Biochemist: The target is a carrier domain-containing protein from Methylogaea oryzae: MKEEILAKVAEYIINAGDLKLKPEEVTENLSLKDDLDLDSVGSLTAIMDLEEHYDIVVEDKQLLGLQTVGDVVALIESGLAAKS

The starting design is a nanobody, numbered sequentially along its chain: QVQLQESGGGLVQAGGSLRLTCALSERIRKFFALGWFRQPPGKEREFVASLIYRIGEAHYTDSVKGRFTISRDNAENTLYLQMNSLKTEDTAVYYCAASRSPNYDDPEAYAYWGQGTQVTVSS

Backbone model:
């Protein structure tokens, strides 16, 4: 479950930023801005695509303070838990 | 079905102001970007302003920066364009539009459009 979520988050981040990385190179510790050069538009692109993929709702206040890939994974985990 | 309806256009003297309103049938947060475009007489539709609501970012074409402001209401059903210090070259049909795509300044990325409202700026 978490490994699958990380792999999917990595895929969408790579697509949103048009990054030249393999999914396995995107680890939870990487900074969206500093390590992946993903701006706020790119980050939102990834989040909205993930919302659609997982059929979850992310509240706008949850977007505040997102800094790492791991933060995005946790956001998705939280959204999935709220559905059950 | 998404519906957009512009209002607030009209005739105004150069240096004047107008506020355009766009009523949406859905909440603004459902869209990646909300935009204003315009079509001057005899020209193609061009980008004016966009709002990426969920991150609070507004983008403007260079010719309107400092004069136009894009905003929305608290109920998230209405998009505004406040146009100040209007010039004759601002004369156009103004359209509001909504997109689920991150290409916020490309009219081809917008799937939903209003019918347009005429703005005429006289000298």
């Amino acid at each position: 479950m978490k490994e699958e979520i990380l792999a999917k988050v990595a895929e969408y981040i790579i697509n949103a930023g048009d990054l030249k990385l393999k999914p396995e190179e995107v680890t939870e510790n990487l900074s969206l801005k500093d390590d992946l050069d993903l701006d706020s538009v790119g980050s939102l692109t990834a989040i909205m695509d993930l919302e659609e993929h997982y059929d979850i709702v992310v509240e706008d206040k949850q977007l505040l303070g997102l800094q790492t890939v791991g933060d995005v994974v946790a956001l998705i985990e939280s959204g999935l838990a709220a559905k059950s | 079905q998404v519906q957009l309806q512009e209002s607030g256009g009209g005739l105004v003297q150069a240096g004047g102001s107008l506020r355009l309103t766009c009523a949406l049938s859905e909440r603004i947060r459902k869209f990646f970007a909300l935009g204003w475009f315009r079509q001057p007489p005899g020209k193609e539709r061009e980008f004016v302003a966009s709002l990426i609501y969920r991150i609070g970012e507004a983008h403007y074409t260079d010719s309107v920066k400092g004069r136009f402001t894009i905003s929305r209401d608290n109920a998230e059903n209405t998009l505004y364009l406040q146009m100040n210090s209007l010039k004759t070259e601002d004369t156009a049909v103004y359209y509001c539009a909504a997109s689920r795509s991150p290409n916020y300044d490309d009219p081809e990325a917008y799937a939903y459009w209003g019918q347009g409202t005429q703005v005429t700026v006289s000298s």

How does it sit?

Structural biologist: Every structure and outcome here is computed, with nothing measured. In the binder's CDR1, F32 rests on target V41, L44, T45 and M48, and R29 forms a salt bridge with target D60. In CDR2, R54 pairs with target E51 and D60, hydrogen-bonds to the V58 backbone and leans on L44 and D60. Binder I55 and E57 sit by target S40.

Biochemist: Binder I55 lies against target S40, V41 and L44, and binder E57 hydrogen-bonds to that serine. Does I55Q/E57T raise, lower or preserve binding?

Structural biologist: It lowers predicted binding, and no reliable pose emerges. Polar glutamine may suit the greasy patch poorly, and threonine may fall short of the serine.

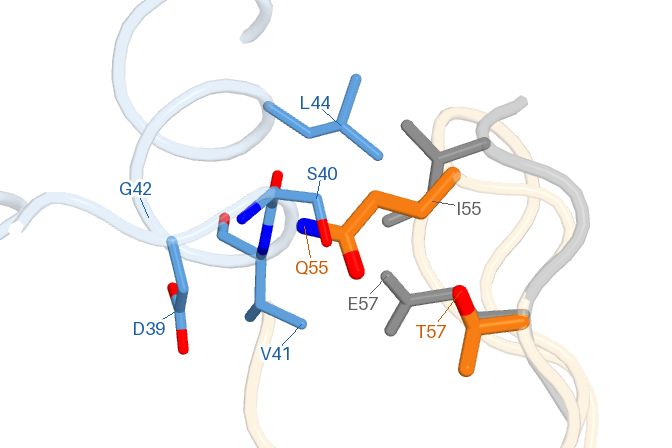
I55Q/E57T overlaid on the earlier pose near target S40, V41 and L44, with old side chains gray, new ones orange and target residues blue. In every panel, a dashed line is a polar contact in that particular model; a bond that most other predictions lack is treated as absent in the text.

Biochemist: R54T/E57F replaces the partners of target E51, D60 and S40. If I'm deciding whether to order it, does it bind better or worse than the baseline, our best design so far?

Structural biologist: Worse, by prediction, with its placement uncertain. Losing the salt bridges, the serine hydrogen bond or both could explain that.

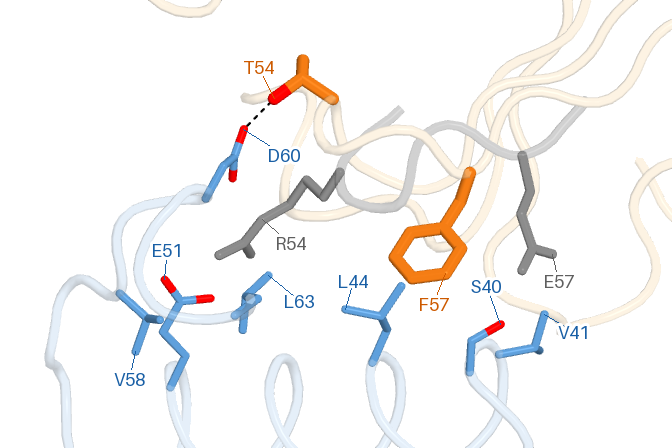
R54T/E57F with target S40, E51, V58 and D60.

Biochemist: R54H/I55R changes the arginine at the target's acidic pair and the isoleucine on target V41 and L44. Does it favour binding or disfavour it?

Structural biologist: The prediction disfavours it and gives no dependable pose. Histidine is shorter and mostly neutral, and an arginine next door apparently doesn't compensate.

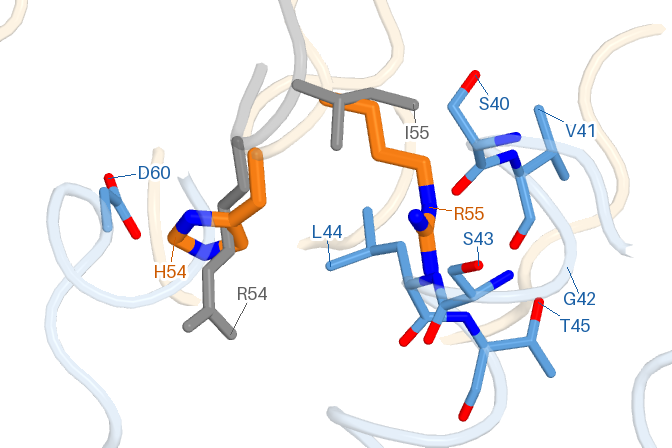
R54H/I55R overlaid on the earlier pose near target V41, L44 and D60.

Biochemist: In CDR3, R100 and P107 make no consistent target contact. Is R100T/P107V tolerated without loss of affinity?

Structural biologist: Yes, and predicted affinity even improves, so this becomes the baseline. Neither new residue engages the target steadily, and binder I55 loses its packing against target L44. The contacts don't explain the gain.

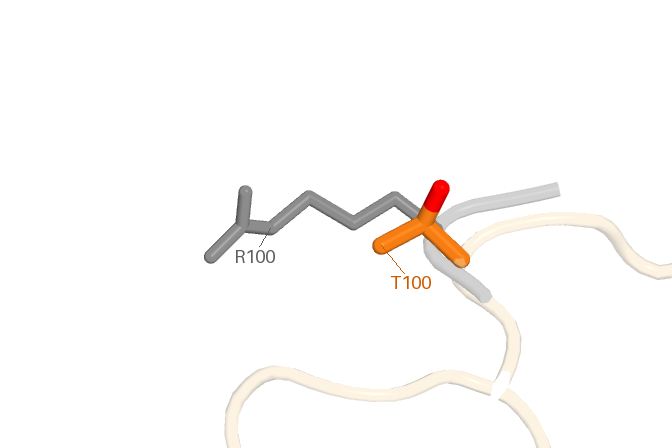
R100T, with no target residue close enough to draw.

Biochemist: Binder F31 has no lasting contact, while I52 grazes target V41 and L44. What does F31Y/I52L do to binding?

Structural biologist: It roughly preserves predicted binding, and the baseline stays. Y31 brushes target M48, L52 brushes target V41, and binder I55 regains target L44. These conservative replacements may be too peripheral to matter.

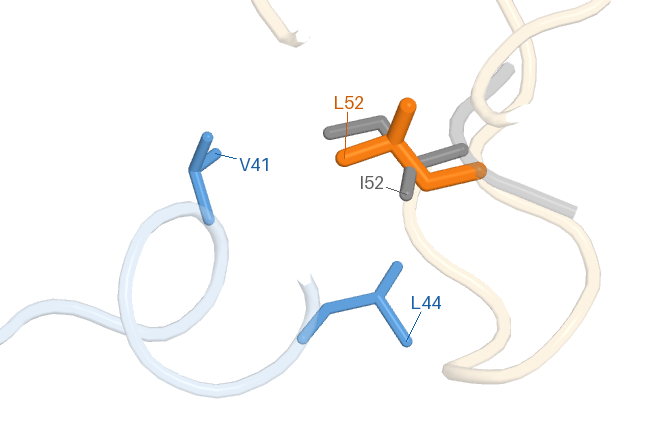
I52L with target V41 and L44.

Biochemist: Binder I28 and A111 have no regular target partners. Would I28T/A111G bind better or worse?

Structural biologist: Better; computed binding improves, and both replacements are carried forward. Neither gains a steady contact, while binder R54 loses packing on target L44 and binder I55 on target S40, leaving the improvement unexplained.

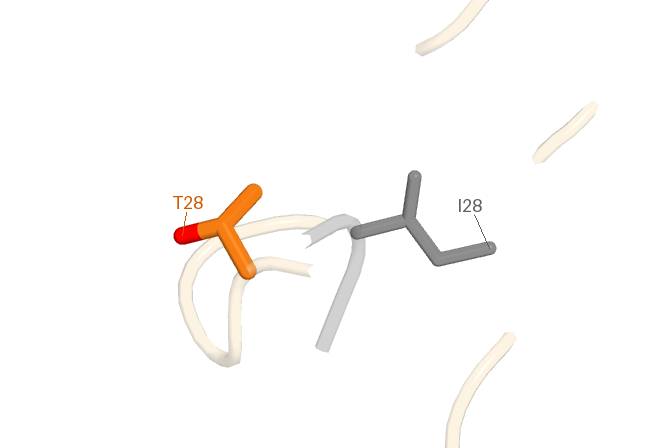
I28T, with no target residue near enough to show.

Biochemist: Binder F31 now skims target M48. Does F31L favour binding or disfavour it?

Structural biologist: It favours modelled binding and joins the baseline. Leucine skims the same methionine, so the contacts offer no clear reason.

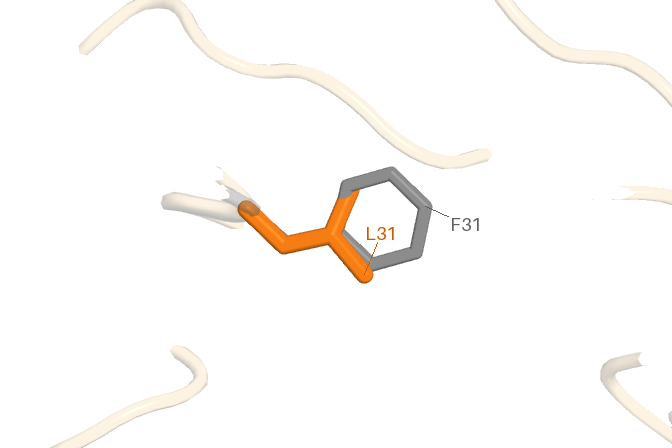
F31L, with no target residue within drawing range.

Biochemist: In this baseline, binder R54 lies against target L44, D60 and L63, keeping its salt bridges and backbone hydrogen bond. Is R54L tolerated?

Structural biologist: No, predicted affinity falls steeply, and no pose is trustworthy. This trial isolates the arginine. Leucine is hydrophobic but can neither pair with acids nor donate that hydrogen bond, so the polar interactions probably matter most.

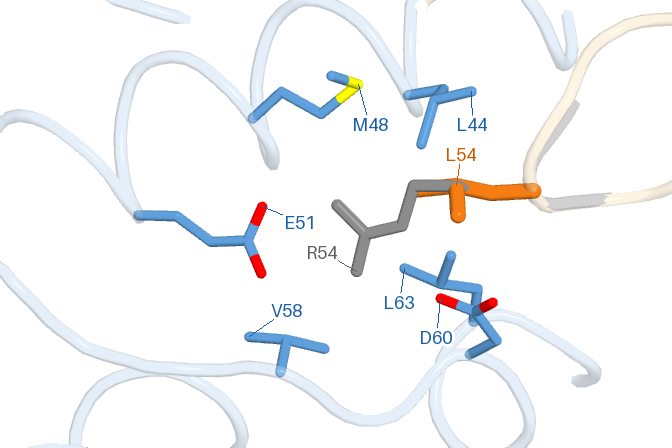
R54L overlaid on the earlier pose near target E51, V58, D60 and L63.

Biochemist: Binder R29 now pairs with target E51 and hydrogen-bonds to the V58 backbone, while binder P102 grazes target V41 and T45. Does R29N/P102V raise, lower or preserve binding?

Structural biologist: It lowers predicted binding sharply. N29 only brushes target M48 and V57. V102 settles against target T45, which binder F32 stops packing against. Either the lost charge pair or the disturbed phenylalanine could be responsible.

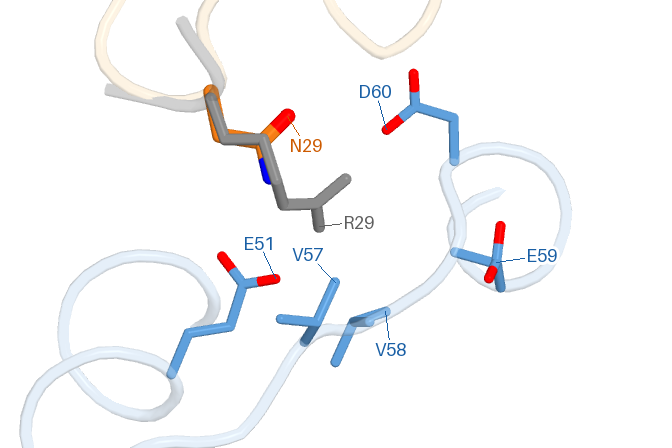
R29N with target E51, V57, V58 and D60.

Biochemist: R54Y/E57N changes the binder residues bonded to the target's acidic pair and S40. Should I expect better or worse binding if I order it?

Structural biologist: Far worse, the prediction says, with no settled pose. Tyrosine offers bulk without positive charge, which probably leaves the acids unsatisfied. The asparagine's share can't be separated.

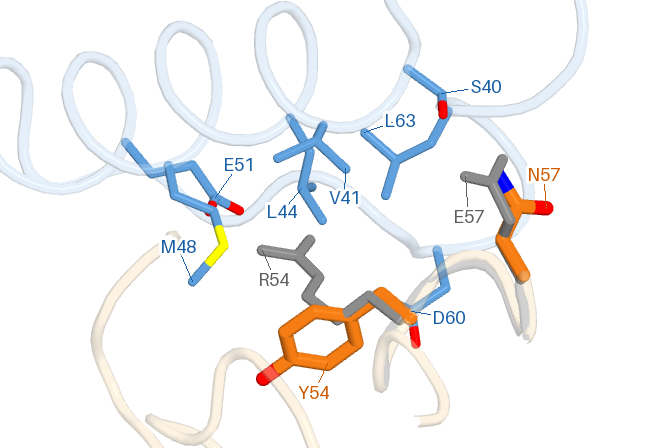
R54Y/E57N overlaid on the earlier pose near target S40, E51 and D60.

Biochemist: Binder R29 holds target E51 and V58, and binder F32 covers target V41, L44, T45 and M48. Does R29Y/F32Y favour binding or disfavour it?

Structural biologist: It strongly disfavours computed binding. Y29 finds no steady partner, and Y32 loses target V41, though binder I55 regains target S40. The missing salt bridge may hurt, as may a hydroxyl on a largely nonpolar surface.

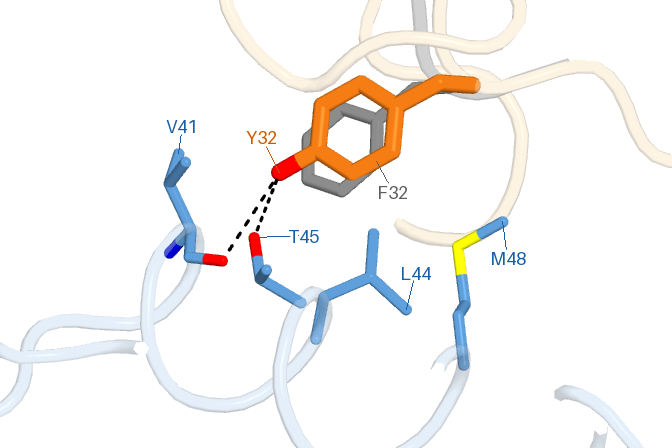
F32Y with target V41, L44, T45 and M48.

Biochemist: R29H/R54I replaces both arginines that meet target E51 and the V58 backbone. Is that tolerated?

Structural biologist: No, much of the predicted affinity is lost, and the binder can't be placed reliably. Presumably neither replacement supplies the reach and charge this acidic region prefers.

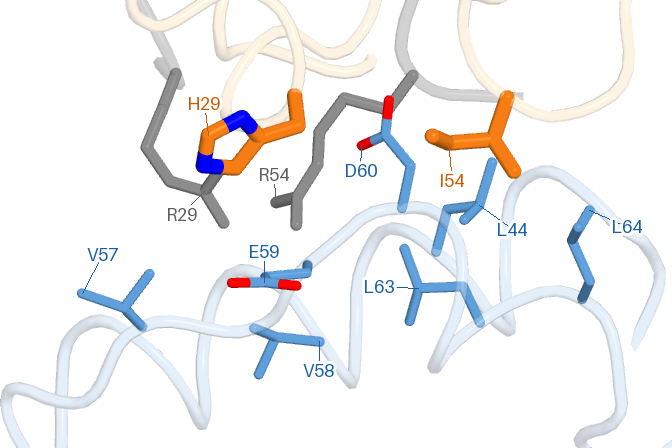
R29H/R54I with target L44, V58, D60 and L63.

Biochemist: In CDR2, Y53 and G56 lack persistent target contacts. Does Y53W/G56V raise, lower or preserve binding?

Structural biologist: It raises predicted binding and becomes the baseline. Neither new residue contacts the target steadily, and binder framework E76 now approaches target D60, a like charge. Contacts don't account for the gain, though an effect on loop shape is conceivable.

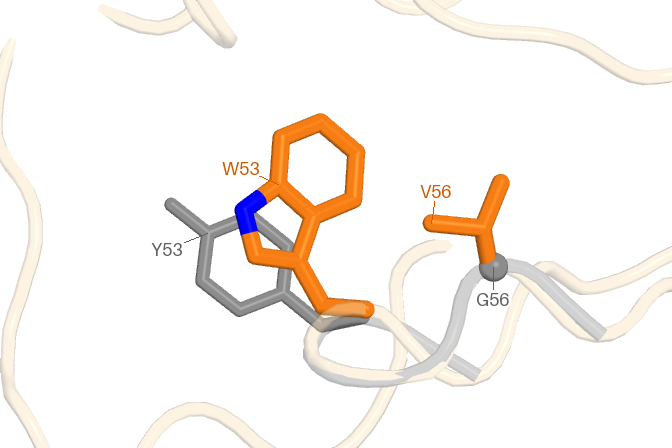
Y53W/G56V, with no target residue close enough to draw.

Biochemist: Binder F32 still covers the hydrophobic patch, and P102 lightly touches target V41 and T45. Does F32Y/P102T bind better or worse than the baseline?

Structural biologist: Much worse, as modelled. Y32 packs only against target L44, T102 meets target T45, and binder I52 loses its packing on target V41. Tyrosine again seems a poorer fit, though neither trial tests it alone.

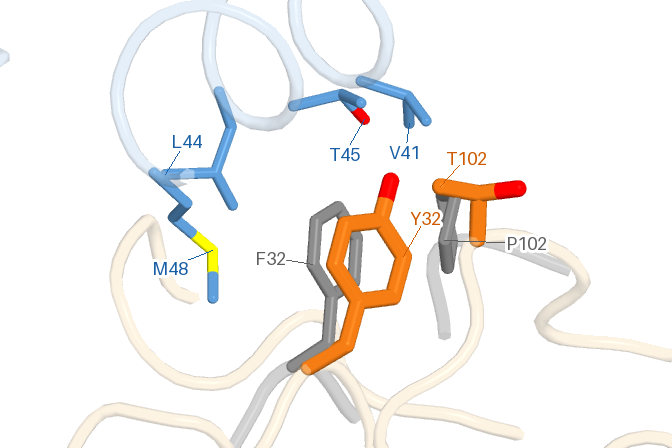
F32Y/P102T with target V41, L44, T45 and M48.

Biochemist: Binder L31 grazes target M48, and binder R54 engages target E51, V58, D60 and L63. Does L31I/R54L favour binding or disfavour it?

Structural biologist: It heavily disfavours predicted binding, leaving no convincing pose. Since R54L alone has a similar effect, the missing arginine is probably explanation enough.

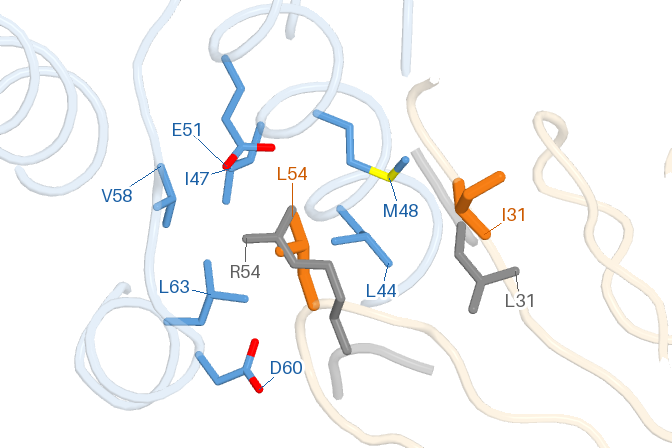
L31I/R54L with target M48, E51, V58, D60 and L63.

Biochemist: F32G/P102G changes the ring spanning target V41, L44, T45 and M48, and the proline at that patch's edge. Is it tolerated?

Structural biologist: No, expected affinity drops greatly. G32 scarcely reaches target L44 and M48, and G102 only brushes target V41. Glycine likely leaves the patch uncovered and may loosen both loops.

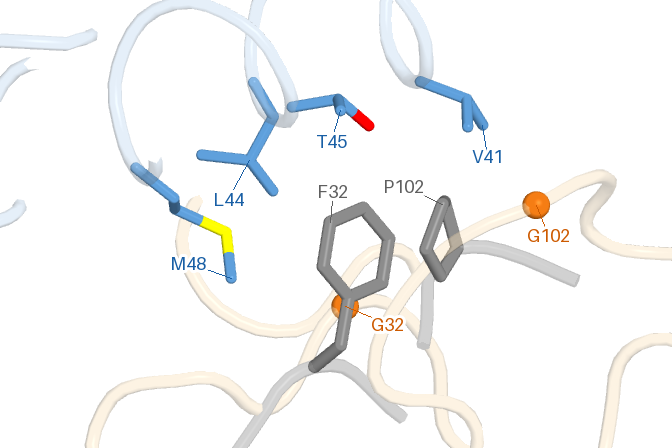
F32G/P102G with target V41, L44, T45 and M48.

Biochemist: Which design comes out best overall?

Structural biologist: The one carrying I28T/F31L/Y53W/G56V/R100T/P107V/A111G, predicted to bind far better than the start, with a confidently modelled interface: QVQLQESGGGLVQAGGSLRLTCALSERTRKLFALGWFRQPPGKEREFVASLIWRIVEAHYTDSVKGRFTISRDNAENTLYLQMNSLKTEDTAVYYCAASTSPNYDDVEAYGYWGQGTQVTVSS

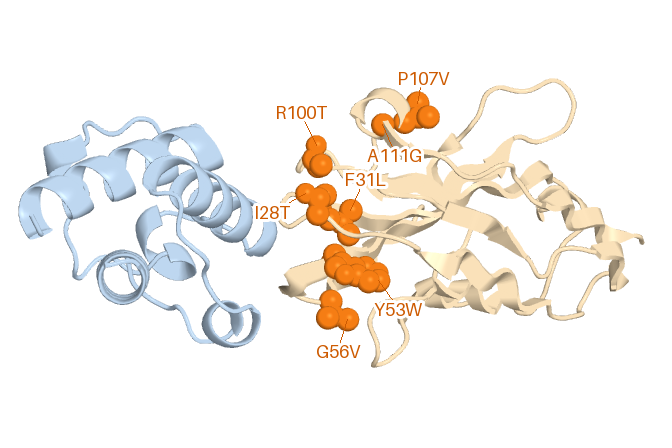
The whole final complex, with the target pale blue, the binder pale orange and side chains that differ from the start as orange spheres.

Biochemist: So what does this target want from a binder?

Structural biologist: The predictions favour a long, positive hydrogen-bond donor, arginine, at binder position 54, facing target E51, D60 and the V58 backbone. They also favour a nonpolar ring, phenylalanine, at position 32, over target V41, L44, T45 and M48, although that evidence comes from paired replacements.

Around these, the binder's hydrophobic I52 and aromatic Y104 rest on target V41, its I55 lies against target S40 and L63, and its polar E57 hydrogen-bonds to target S40. Binder R29 seems worth keeping, since every pair that replaces it fares far worse, though it isn't among the final design's main contacts.

The predictions argue against uncharged residues at 54 and, less certainly, tyrosine or glycine at 32, polar residues at 55 and giving up E57. The gains come from positions with little or no target contact, so the computed results favour preserving the central contacts and varying the loop residues around them.